# Side-chain replacements in a minibinder against L-fuculose phosphate aldolase

The target was L-fuculose phosphate aldolase from Aquificota.

Target sequence: MNGEIIKEIIFTGEVLYREGLVNSHAGNISVREGDHLYITKTGSMLGYLKEDDIVKLPIFYETVKDRIASSELIVHREIYKNTEAKAVIHAHPVHAVVISFLTENIFVPVDNEGKLFVGEVPILDVEKPSGSKELAEKLSETFKNQNKKIVIVKKHGSFVIGNNLNQALKLTSDLEFCSKVFYLLKKR

Starting binder: SELERHLSRYSRINKRVNKLQDQLRALEKSGKGGSAEGKAIRARIARLKRRMAVLQKRMQKLDQ

This is the structural model for those sequences.
Amino acid sequence: MNGEIIKEIIFTGEVLYREGLVNSHAGNISVREGDHLYITKTGSMLGYLKEDDIVKLPIFYETVKDRIASSELIVHREIYKNTEAKAVIHAHPVHAVVISFLTENIFVPVDNEGKLFVGEVPILDVEKPSGSKELAEKLSETFKNQNKKIVIVKKHGSFVIGNNLNQALKLTSDLEFCSKVFYLLKKR
Amino acid sequence: SELERHLSRYSRINKRVNKLQDQLRALEKSGKGGSAEGKAIRARIARLKRRMAVLQKRMQKLDQ
């Protein structure tokens, strides 16, 4: 087990929780190392991760240990198979989720920082929005074909990819910030 | 090891599939997705994905 990757995942989970981007048992984090990924286990608390809450799995084939990983494992694998991503974060940024109820197909930030760092964000509407083959395929296609790093899954949450975990964390935080600005202005 | 050889081959084929998918997408944007070239690229992708599925099953068995 790569100790540096584990430390990065633990730190990222803590920041996500501290910023209110996940509640106690929501969200999942993975990092790619070669032909394997490190992913948070099902039922883990992202704000309080320990090394034992993280499992190393092959990207390109299934194993019996898949059952202990996050229920979103199929989504993380599909993203890594089809993109150059080195990190994936699934979170529940509240204002981004609210926007997914209010806006169809695409979110466009209104503040200058949101426009610059987040840009246009696809909103993906799927019949089975959690841990499904449909979600995995549509998300990976969106990341690959539209050259996006941030996607909102309607009524569910965000998926963010990065060249490293710090980049994916930053984009997750930036998404919620510009989503909140949008919502508060729109609510007037 | 045999597992490592299968994994290396799978990874190379996967990269080739991704590149062919990019080529196909470019043809579709130019309105040529249904052309002879587009059909040939789709057929090539299908063959490569079939080879990947075989390797995937072999790797699963070896890692049991």
């Amino acid at each position: 087990m790569n100790g540096e990757i584990i430390k990065e995942i633990i730190f990222t989970g803590e920041v996500l929780y501290r910023e209110g981007l996940v509640n106690s048992h929501a969200g999942n984090i993975s990092v790619r190392e070669g032909d394997h990924l490190y992913i948070t286990k099902t039922g883990s608390m992202l704000g309080y991760l320990k090394e034992d809450d993280i499992v190393k799995l092959p990207i390109f084939y299934e194993t019996v240990k898949d059952r202990i990983a996050s229920s979103e494992l199929i989504v993380h694998r599909e993203i890594y198979k089809n993109t150059e991503a080195k990190a994936v974060i699934h979170a529940h940024p509240v204002h981004a989720v609210v926007i997914s109820f209010l806006t169809e197909n695409i979110f466009v930030p209104v503040d200058n920082e949101g426009k610059l760092f987040v840009g246009e964000v696809p909103i993906l509407d799927v019949e089975k929005p959690s841990g499904s083959k449909e979600l995995a395929e549509k998300l990976s296609e969106t990341f690959k074909n539209q050259n996006k790093k941030i996607v909102i899954v309607k009524k569910h949450g965000s998926f963010v990819i990065g060249n490293n975990l710090n980049q994916a964390l930053k984009l997750t935080s930036d998404l919620e910030f510009c989503s909140k600005v949008f919502y508060l202005l729109k609510k007037r | 090891s045999e597992l490592e050889r299968h994994l290396s081959r799978y990874s190379r084929i996967n990269k080739r599939v991704n590149k062919l998918q990019d080529q196909l997408r470019a043809l579709e944007k130019s309105g040529k997705g249904g052309s002879a070239e587009g059909k040939a690229i789709r057929a090539r992708i299908a063959r490569l994905k079939r080879r990947m599925a075989v390797l995937q099953k072999r790797m699963q068995k070896l890692d049991q």

All structures and binding outcomes described here were predicted computationally rather than measured.

## Glutamine 21 to lysine and aspartate 22 to serine

These helix 1 replacements gave a predicted gain. Gln21 had hydrogen-bonded to target Lys144, whereas Lys21 formed a salt bridge with target Glu141. Ser22 lost the aspartate's marginal contact with Lys144, and binder Asn14 gained a hydrogen bond to target Asn82. The charge pair may have helped, although neither replacement was tested alone. The variant became the parent sequence, the best design so far and the basis for further changes.

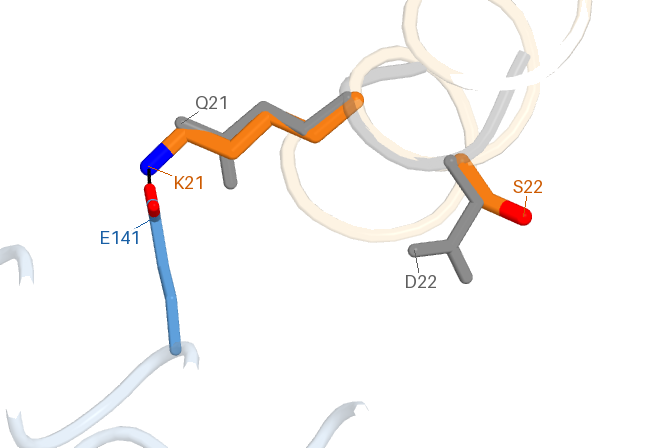
Glutamine 21 to lysine and aspartate 22 to serine near target Glu141, with old side chains gray, new ones orange and target residues blue. Throughout, dashed lines are the polar contacts of just the one model drawn; a bond that most other predictions lack is treated as absent in the text.

## Lysine 21 to serine and arginine 25 to histidine

This helix 1 variant scored below the parent sequence and was discarded. Ser21, short and uncharged, lost the salt bridge to target Glu141. His25 still lay against target Asn145 but lacked the arginine's hydrogen bond to it. Either loss could have contributed.

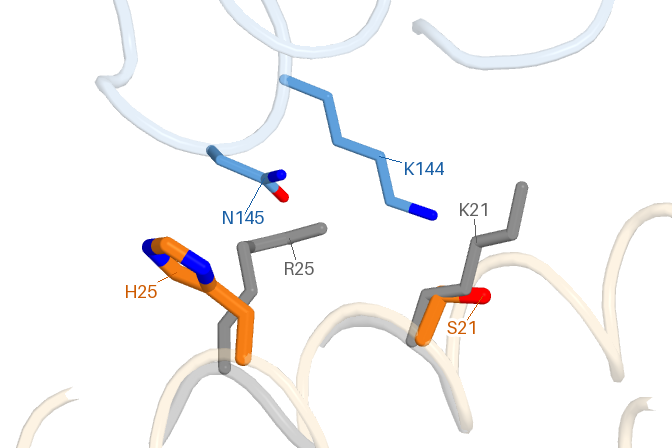
Lysine 21 to serine and arginine 25 to histidine, with target Lys144 and Asn145.

## Serine 11 to arginine, arginine 25 to tyrosine and glutamine 60 to serine

The modelled interaction grew stronger, and all three replacements were kept. On helix 1, where Ser11 had lacked a stable partner, Arg11 lay against target Phe60 and formed a salt bridge with target Asp35. Tyr25 retained contact with target Asn145 without the hydrogen bond. On helix 2, Ser60 gave up packing against target Tyr61 and Glu62 but still bonded to the latter's backbone. The new contacts may have offset losses that included the salt bridge from binder Lys21, although no replacement was isolated here.

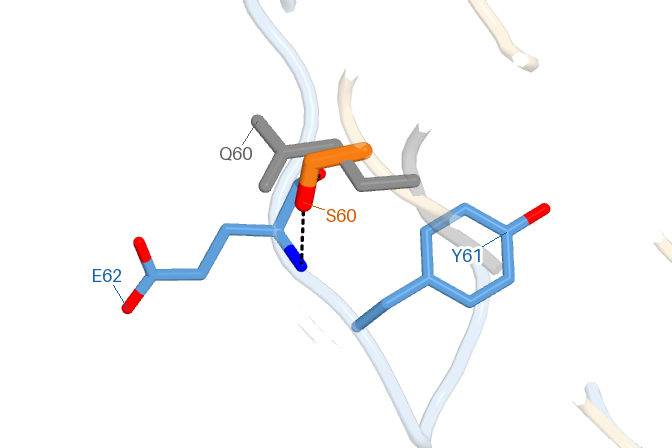
Glutamine 60 to serine beside target Tyr61 and Glu62.

## Tyrosine 25 to threonine and aspartate 63 to tyrosine

A large predicted loss followed, so the parent sequence stood. Thr25 scarcely reached target Asn145. Near the end of helix 2, Tyr63 rested against target Tyr61 and Thr63 but lost the aspartate's hydrogen bond to Tyr61. The added bulk apparently could not compensate for what the two positions surrendered.

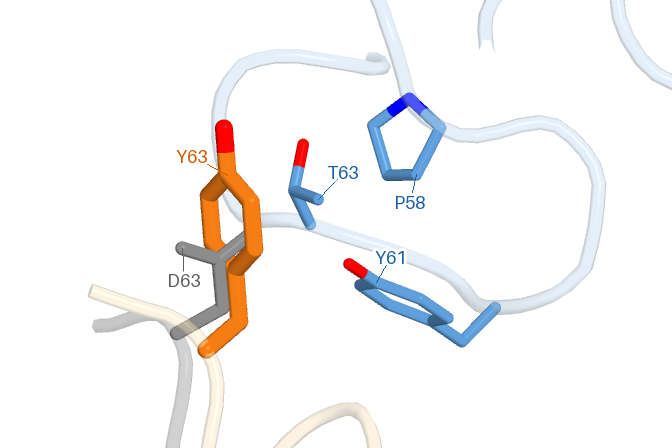
Aspartate 63 to tyrosine among target Pro58, Tyr61 and Thr63.

## Glutamate 28 to arginine and alanine 36 to proline

This variant outperformed the parent sequence in silico and replaced it. Neither position 28 in helix 1 nor position 36 in helix 2 contacted the target consistently, before or after. Elsewhere, binder Asn18 settled against target Asn82, and binder Arg11 approached the similarly charged target Arg32. These contacts did not clearly explain the gain.

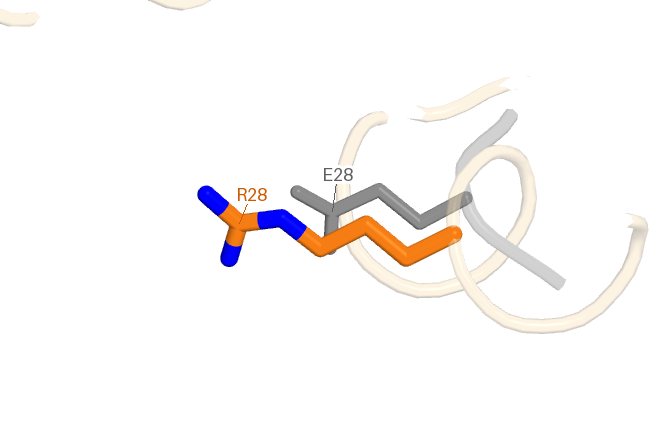
Glutamate 28 to arginine, with no target residue near enough to draw.

## Asparagine 14 to glutamine

Lengthening this helix 1 side chain weakened the modelled interaction, and Asn14 was retained. In the variant, its hydrogen bond to the backbone of target Lys81 gave way to simple packing, while binder Asn18 lost contact with target Asn82. The extra methylene probably moved the amide out of bonding position.

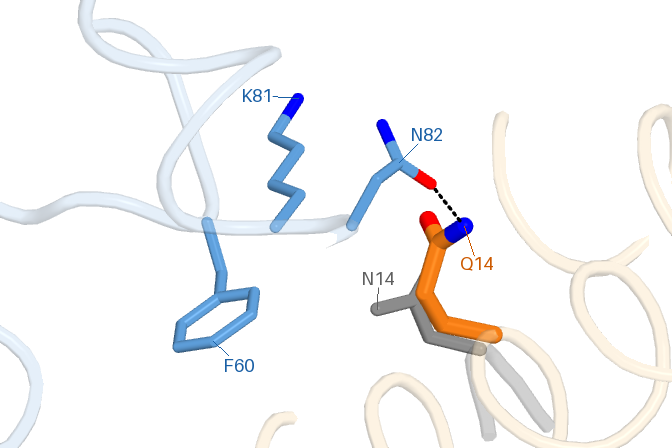
Asparagine 14 to glutamine, with target Phe60, Lys81 and Asn82.

## Glycine 34 to asparagine

This loop replacement scored about level with the parent sequence and was not adopted. Neither residue engaged the target steadily, consistent with a position outside the interface.

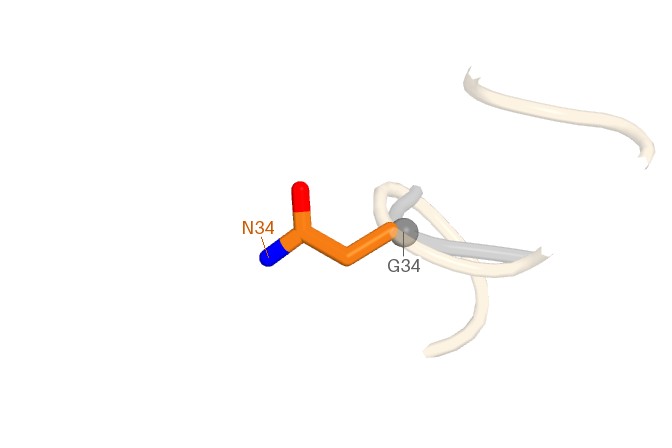
Glycine 34 to asparagine, with no target residue within drawing distance.

## Tyrosine 10 to methionine and lysine 49 to tyrosine

Predicted binding was essentially unchanged, and the parent sequence stayed. On helix 1, Met10 lay against target Phe60 as tyrosine had, suggesting that a flexible hydrophobic chain could substitute for the ring. On helix 2, Tyr49 lost a faint contact with target Glu137. New hydrogen bonds from binder Lys21 and Ser22 brought no net benefit.

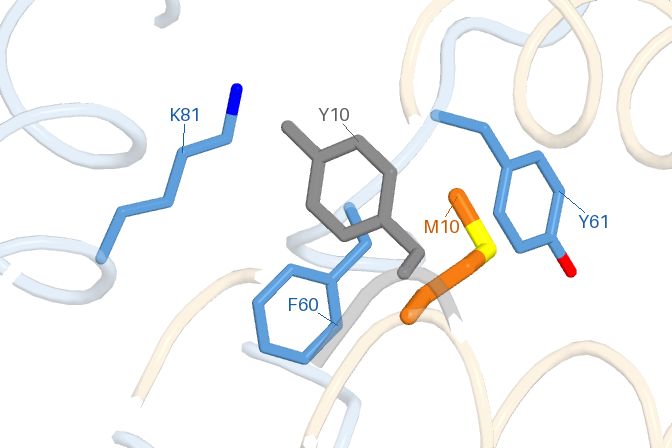
Tyrosine 10 to methionine near target Phe60, Tyr61 and Lys81.

## Leucine 7 to isoleucine and glutamine 56 to isoleucine

The variant scored far below the parent sequence and was dropped. Ile7, on helix 1, kept leucine's contact with target Phe60 but not with Asp35. Ile56, on helix 2, met target Tyr61, but its hydrocarbon side chain could not reproduce glutamine's hydrogen bond to the Phe60 backbone. Either that loss or the altered branching at position 7 may have been responsible.

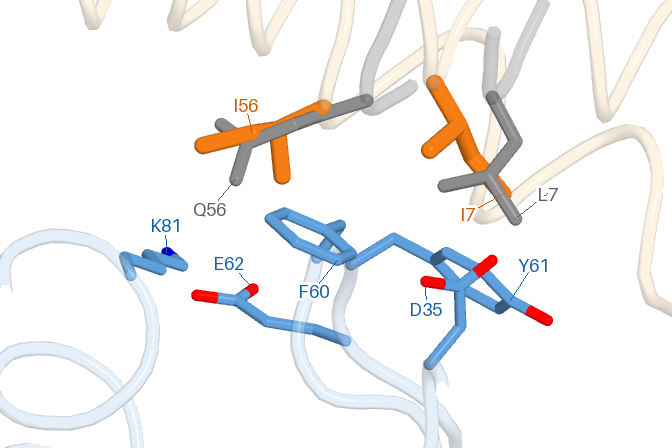
Leucine 7 to isoleucine and glutamine 56 to isoleucine around target Asp35, Phe60 and Tyr61.

## Leucine 3 to isoleucine and arginine 11 to glutamate

These helix 1 replacements made the modelled interaction much weaker and were rejected. Ile3 only grazed target Tyr61, against which leucine had packed. Glu11 lost the salt bridge to target Asp35 and most contact with target Phe60. A negative charge was probably ill suited to a site near aspartate.

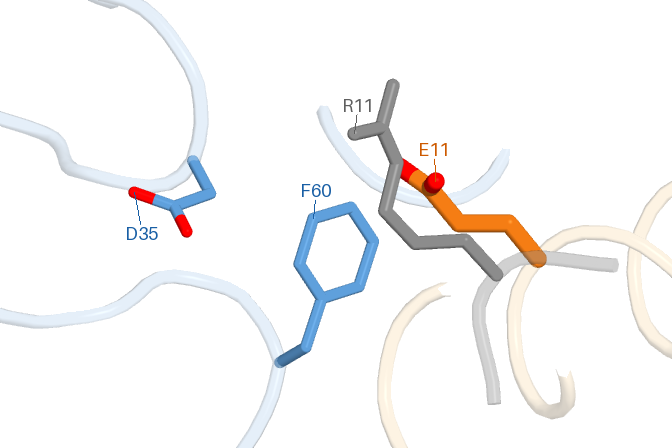
Arginine 11 to glutamate beside target Asp35 and Phe60.

## Leucine 7 to histidine and tyrosine 10 to tryptophan

This helix 1 pair underperformed severely in silico and was set aside. Both original residues had rested on target Phe60, but the variant could not be placed reliably on the target. Added polarity at position 7 and bulk at position 10 therefore remained only possible causes.

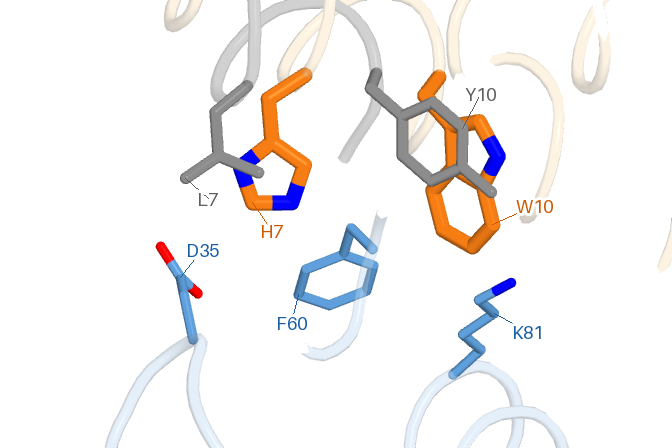
Leucine 7 to histidine and tyrosine 10 to tryptophan, with target Asp35, Phe60 and Lys81.

## Leucine 3 to serine

Shortening this residue at the start of helix 1 produced a predicted loss, so Leu3 remained. Serine no longer reached target Tyr61. Binder Lys21 and Lys49 gained salt bridges to target Glu141 and Glu137, respectively, yet these apparently could not replace hydrophobic contact with the ring.

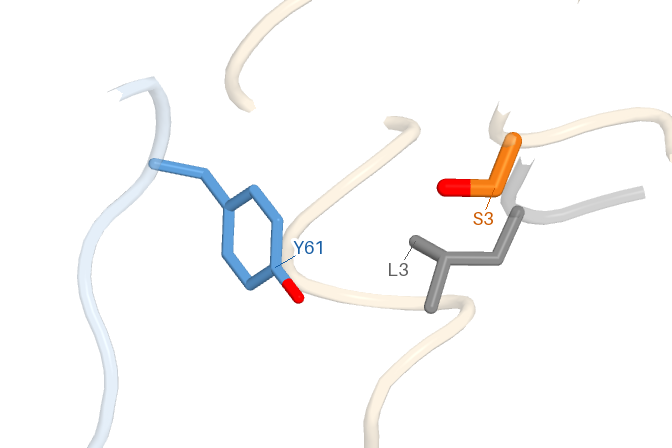
Leucine 3 to serine near target Tyr61.

## Arginine 11 to isoleucine

This variant scored below the parent sequence and was not kept. Ile11 preserved contact with target Phe60 but lost both packing and the salt bridge with target Asp35. The single replacement suggested that engaging Asp35 outweighed any repulsion between binder Arg11 and target Arg32.

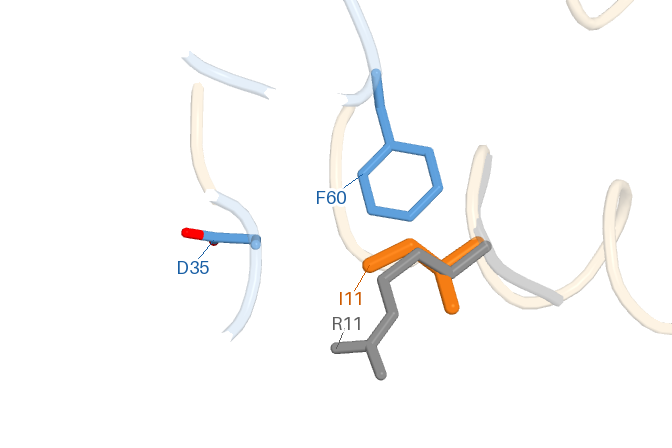
Arginine 11 to isoleucine, with target Asp35 and Phe60.

## Serine 22 to glutamate and tyrosine 25 to serine

The modelled interaction weakened, and neither helix 1 replacement was retained. Glu22, like serine, only brushed target Lys144, while Ser25 lost tyrosine's contact with target Asn145. Binder Asn18 also disengaged from target Lys81 and Asn82. Removal of the ring may have contributed, although it was not isolated.

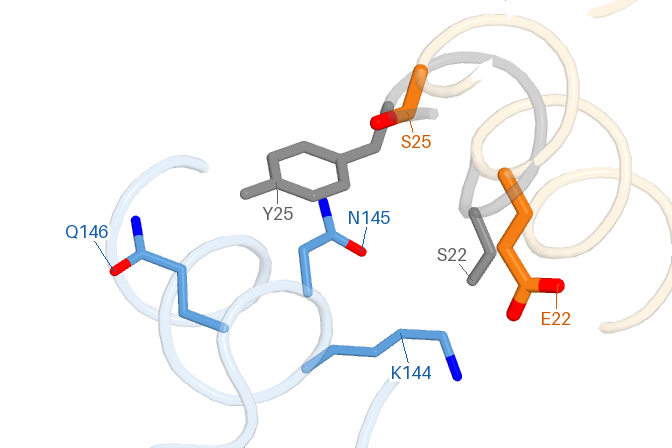
Serine 22 to glutamate and tyrosine 25 to serine near target Lys144, Asn145 and Gln146.

## Methionine 59 to leucine and aspartate 63 to tryptophan

This helix 2 variant scored far below the parent sequence and was discarded. Both original residues had lain against target Tyr61, with Asp63 also hydrogen-bonding to it. The replacements may have disrupted that fit, but the predicted complex was too uncertain to supply new contacts.

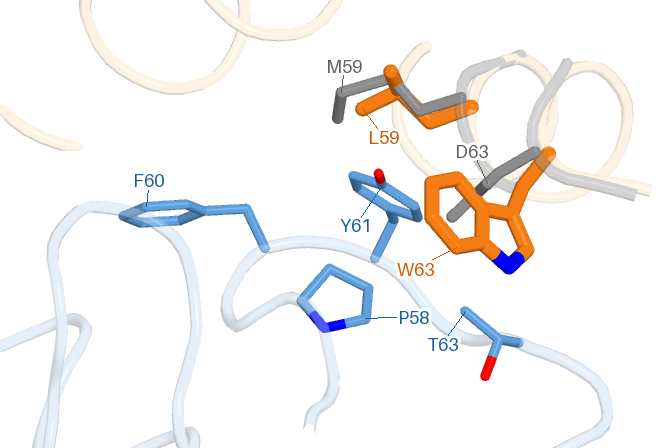
Methionine 59 to leucine and aspartate 63 to tryptophan, with target Pro58, Phe60, Tyr61 and Thr63.

## Tyrosine 25 to glutamine and serine 60 to tyrosine

The predicted loss was large, leaving the parent sequence in place. Gln25 hardly met target Asn145. Tyr60 spread across target Glu62, Thr63 and Val64 but forfeited serine's hydrogen bond to the Glu62 backbone. Broader contact with this loop again seemed unable to offset a lost bond and reduced packing at position 25.

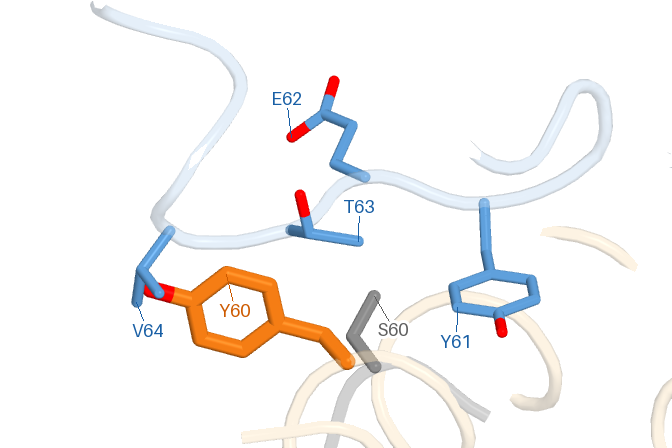
Serine 60 to tyrosine beside target Tyr61, Glu62, Thr63 and Val64.

## Asparagine 18 to valine

This helix 1 replacement brought a large predicted gain and was kept. Val18 still rested against target Asn82 but lost asparagine's hydrogen bond to the target Lys81 backbone. Further along the binder helix, Lys21 gained a salt bridge with target Glu78, Ser22 a hydrogen bond to target Asn145, and Tyr25 contact with target Glu141. The compact nonpolar side chain may have let this stretch settle more favorably on the target.

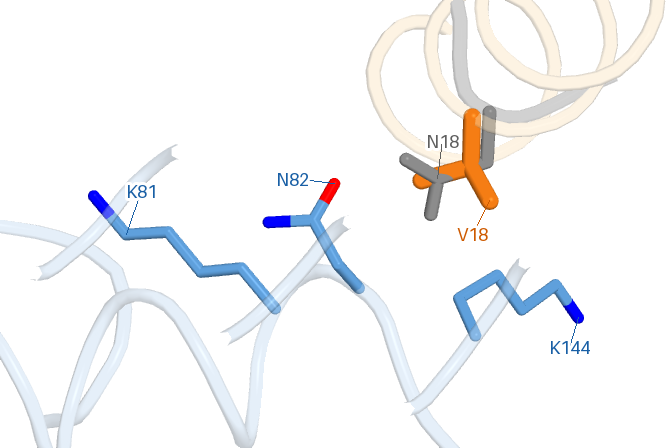
Asparagine 18 to valine, with target Lys81, Asn82 and Lys144.

## The final design and what the predictions favored

The Val18 variant was the best overall and far outperformed the starting binder in silico. It also carried Arg11, Lys21, Ser22, Tyr25, Arg28, Pro36 and Ser60, and its interface was predicted with confidence.

Final binder: SELERHLSRYRRINKRVVKLKSQLYALRKSGKGGSPEGKAIRARIARLKRRMAVLQKRMSKLDQ

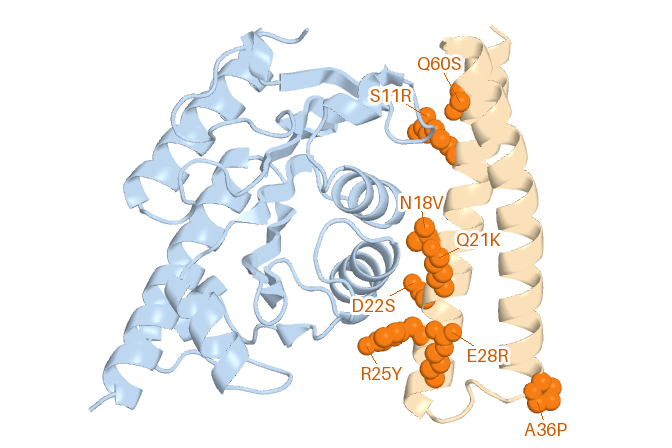
The final complex, with the target pale blue, the binder pale orange and side chains that differ from the start as orange spheres.

The predictions favored hydrophobic cover for the target's two aromatic loop residues, with binder Leu3 and Met59 against Tyr61, and binder Leu7 and Tyr10 against Phe60. Methionine appeared tolerable at position 10. Beside this patch, arginine at position 11 paired with target Asp35. Polar side chains supplied hydrogen bonds: binder Asn14, Gln56 and Ser60 to the backbones of target Lys81, Phe60 and Glu62, respectively, and binder Asp63 to target Tyr61.

Against the target's helices, the predictions preferred valine to asparagine at position 18. The best model also placed a positive Lys21 by target Glu78, a small polar Ser22 by target Asn145, and an aromatic Tyr25 against target Glu141, Asn145 and Gln146, although none of these three was tested alone.

Single replacements argued against serine at position 3, isoleucine at 11 and glutamine at 14. Paired replacements argued less directly against a negative charge at 11, isoleucine at 3, 7 or 56, histidine at 7, loss of the ring at 25, and bulky aromatics at 60 or 63.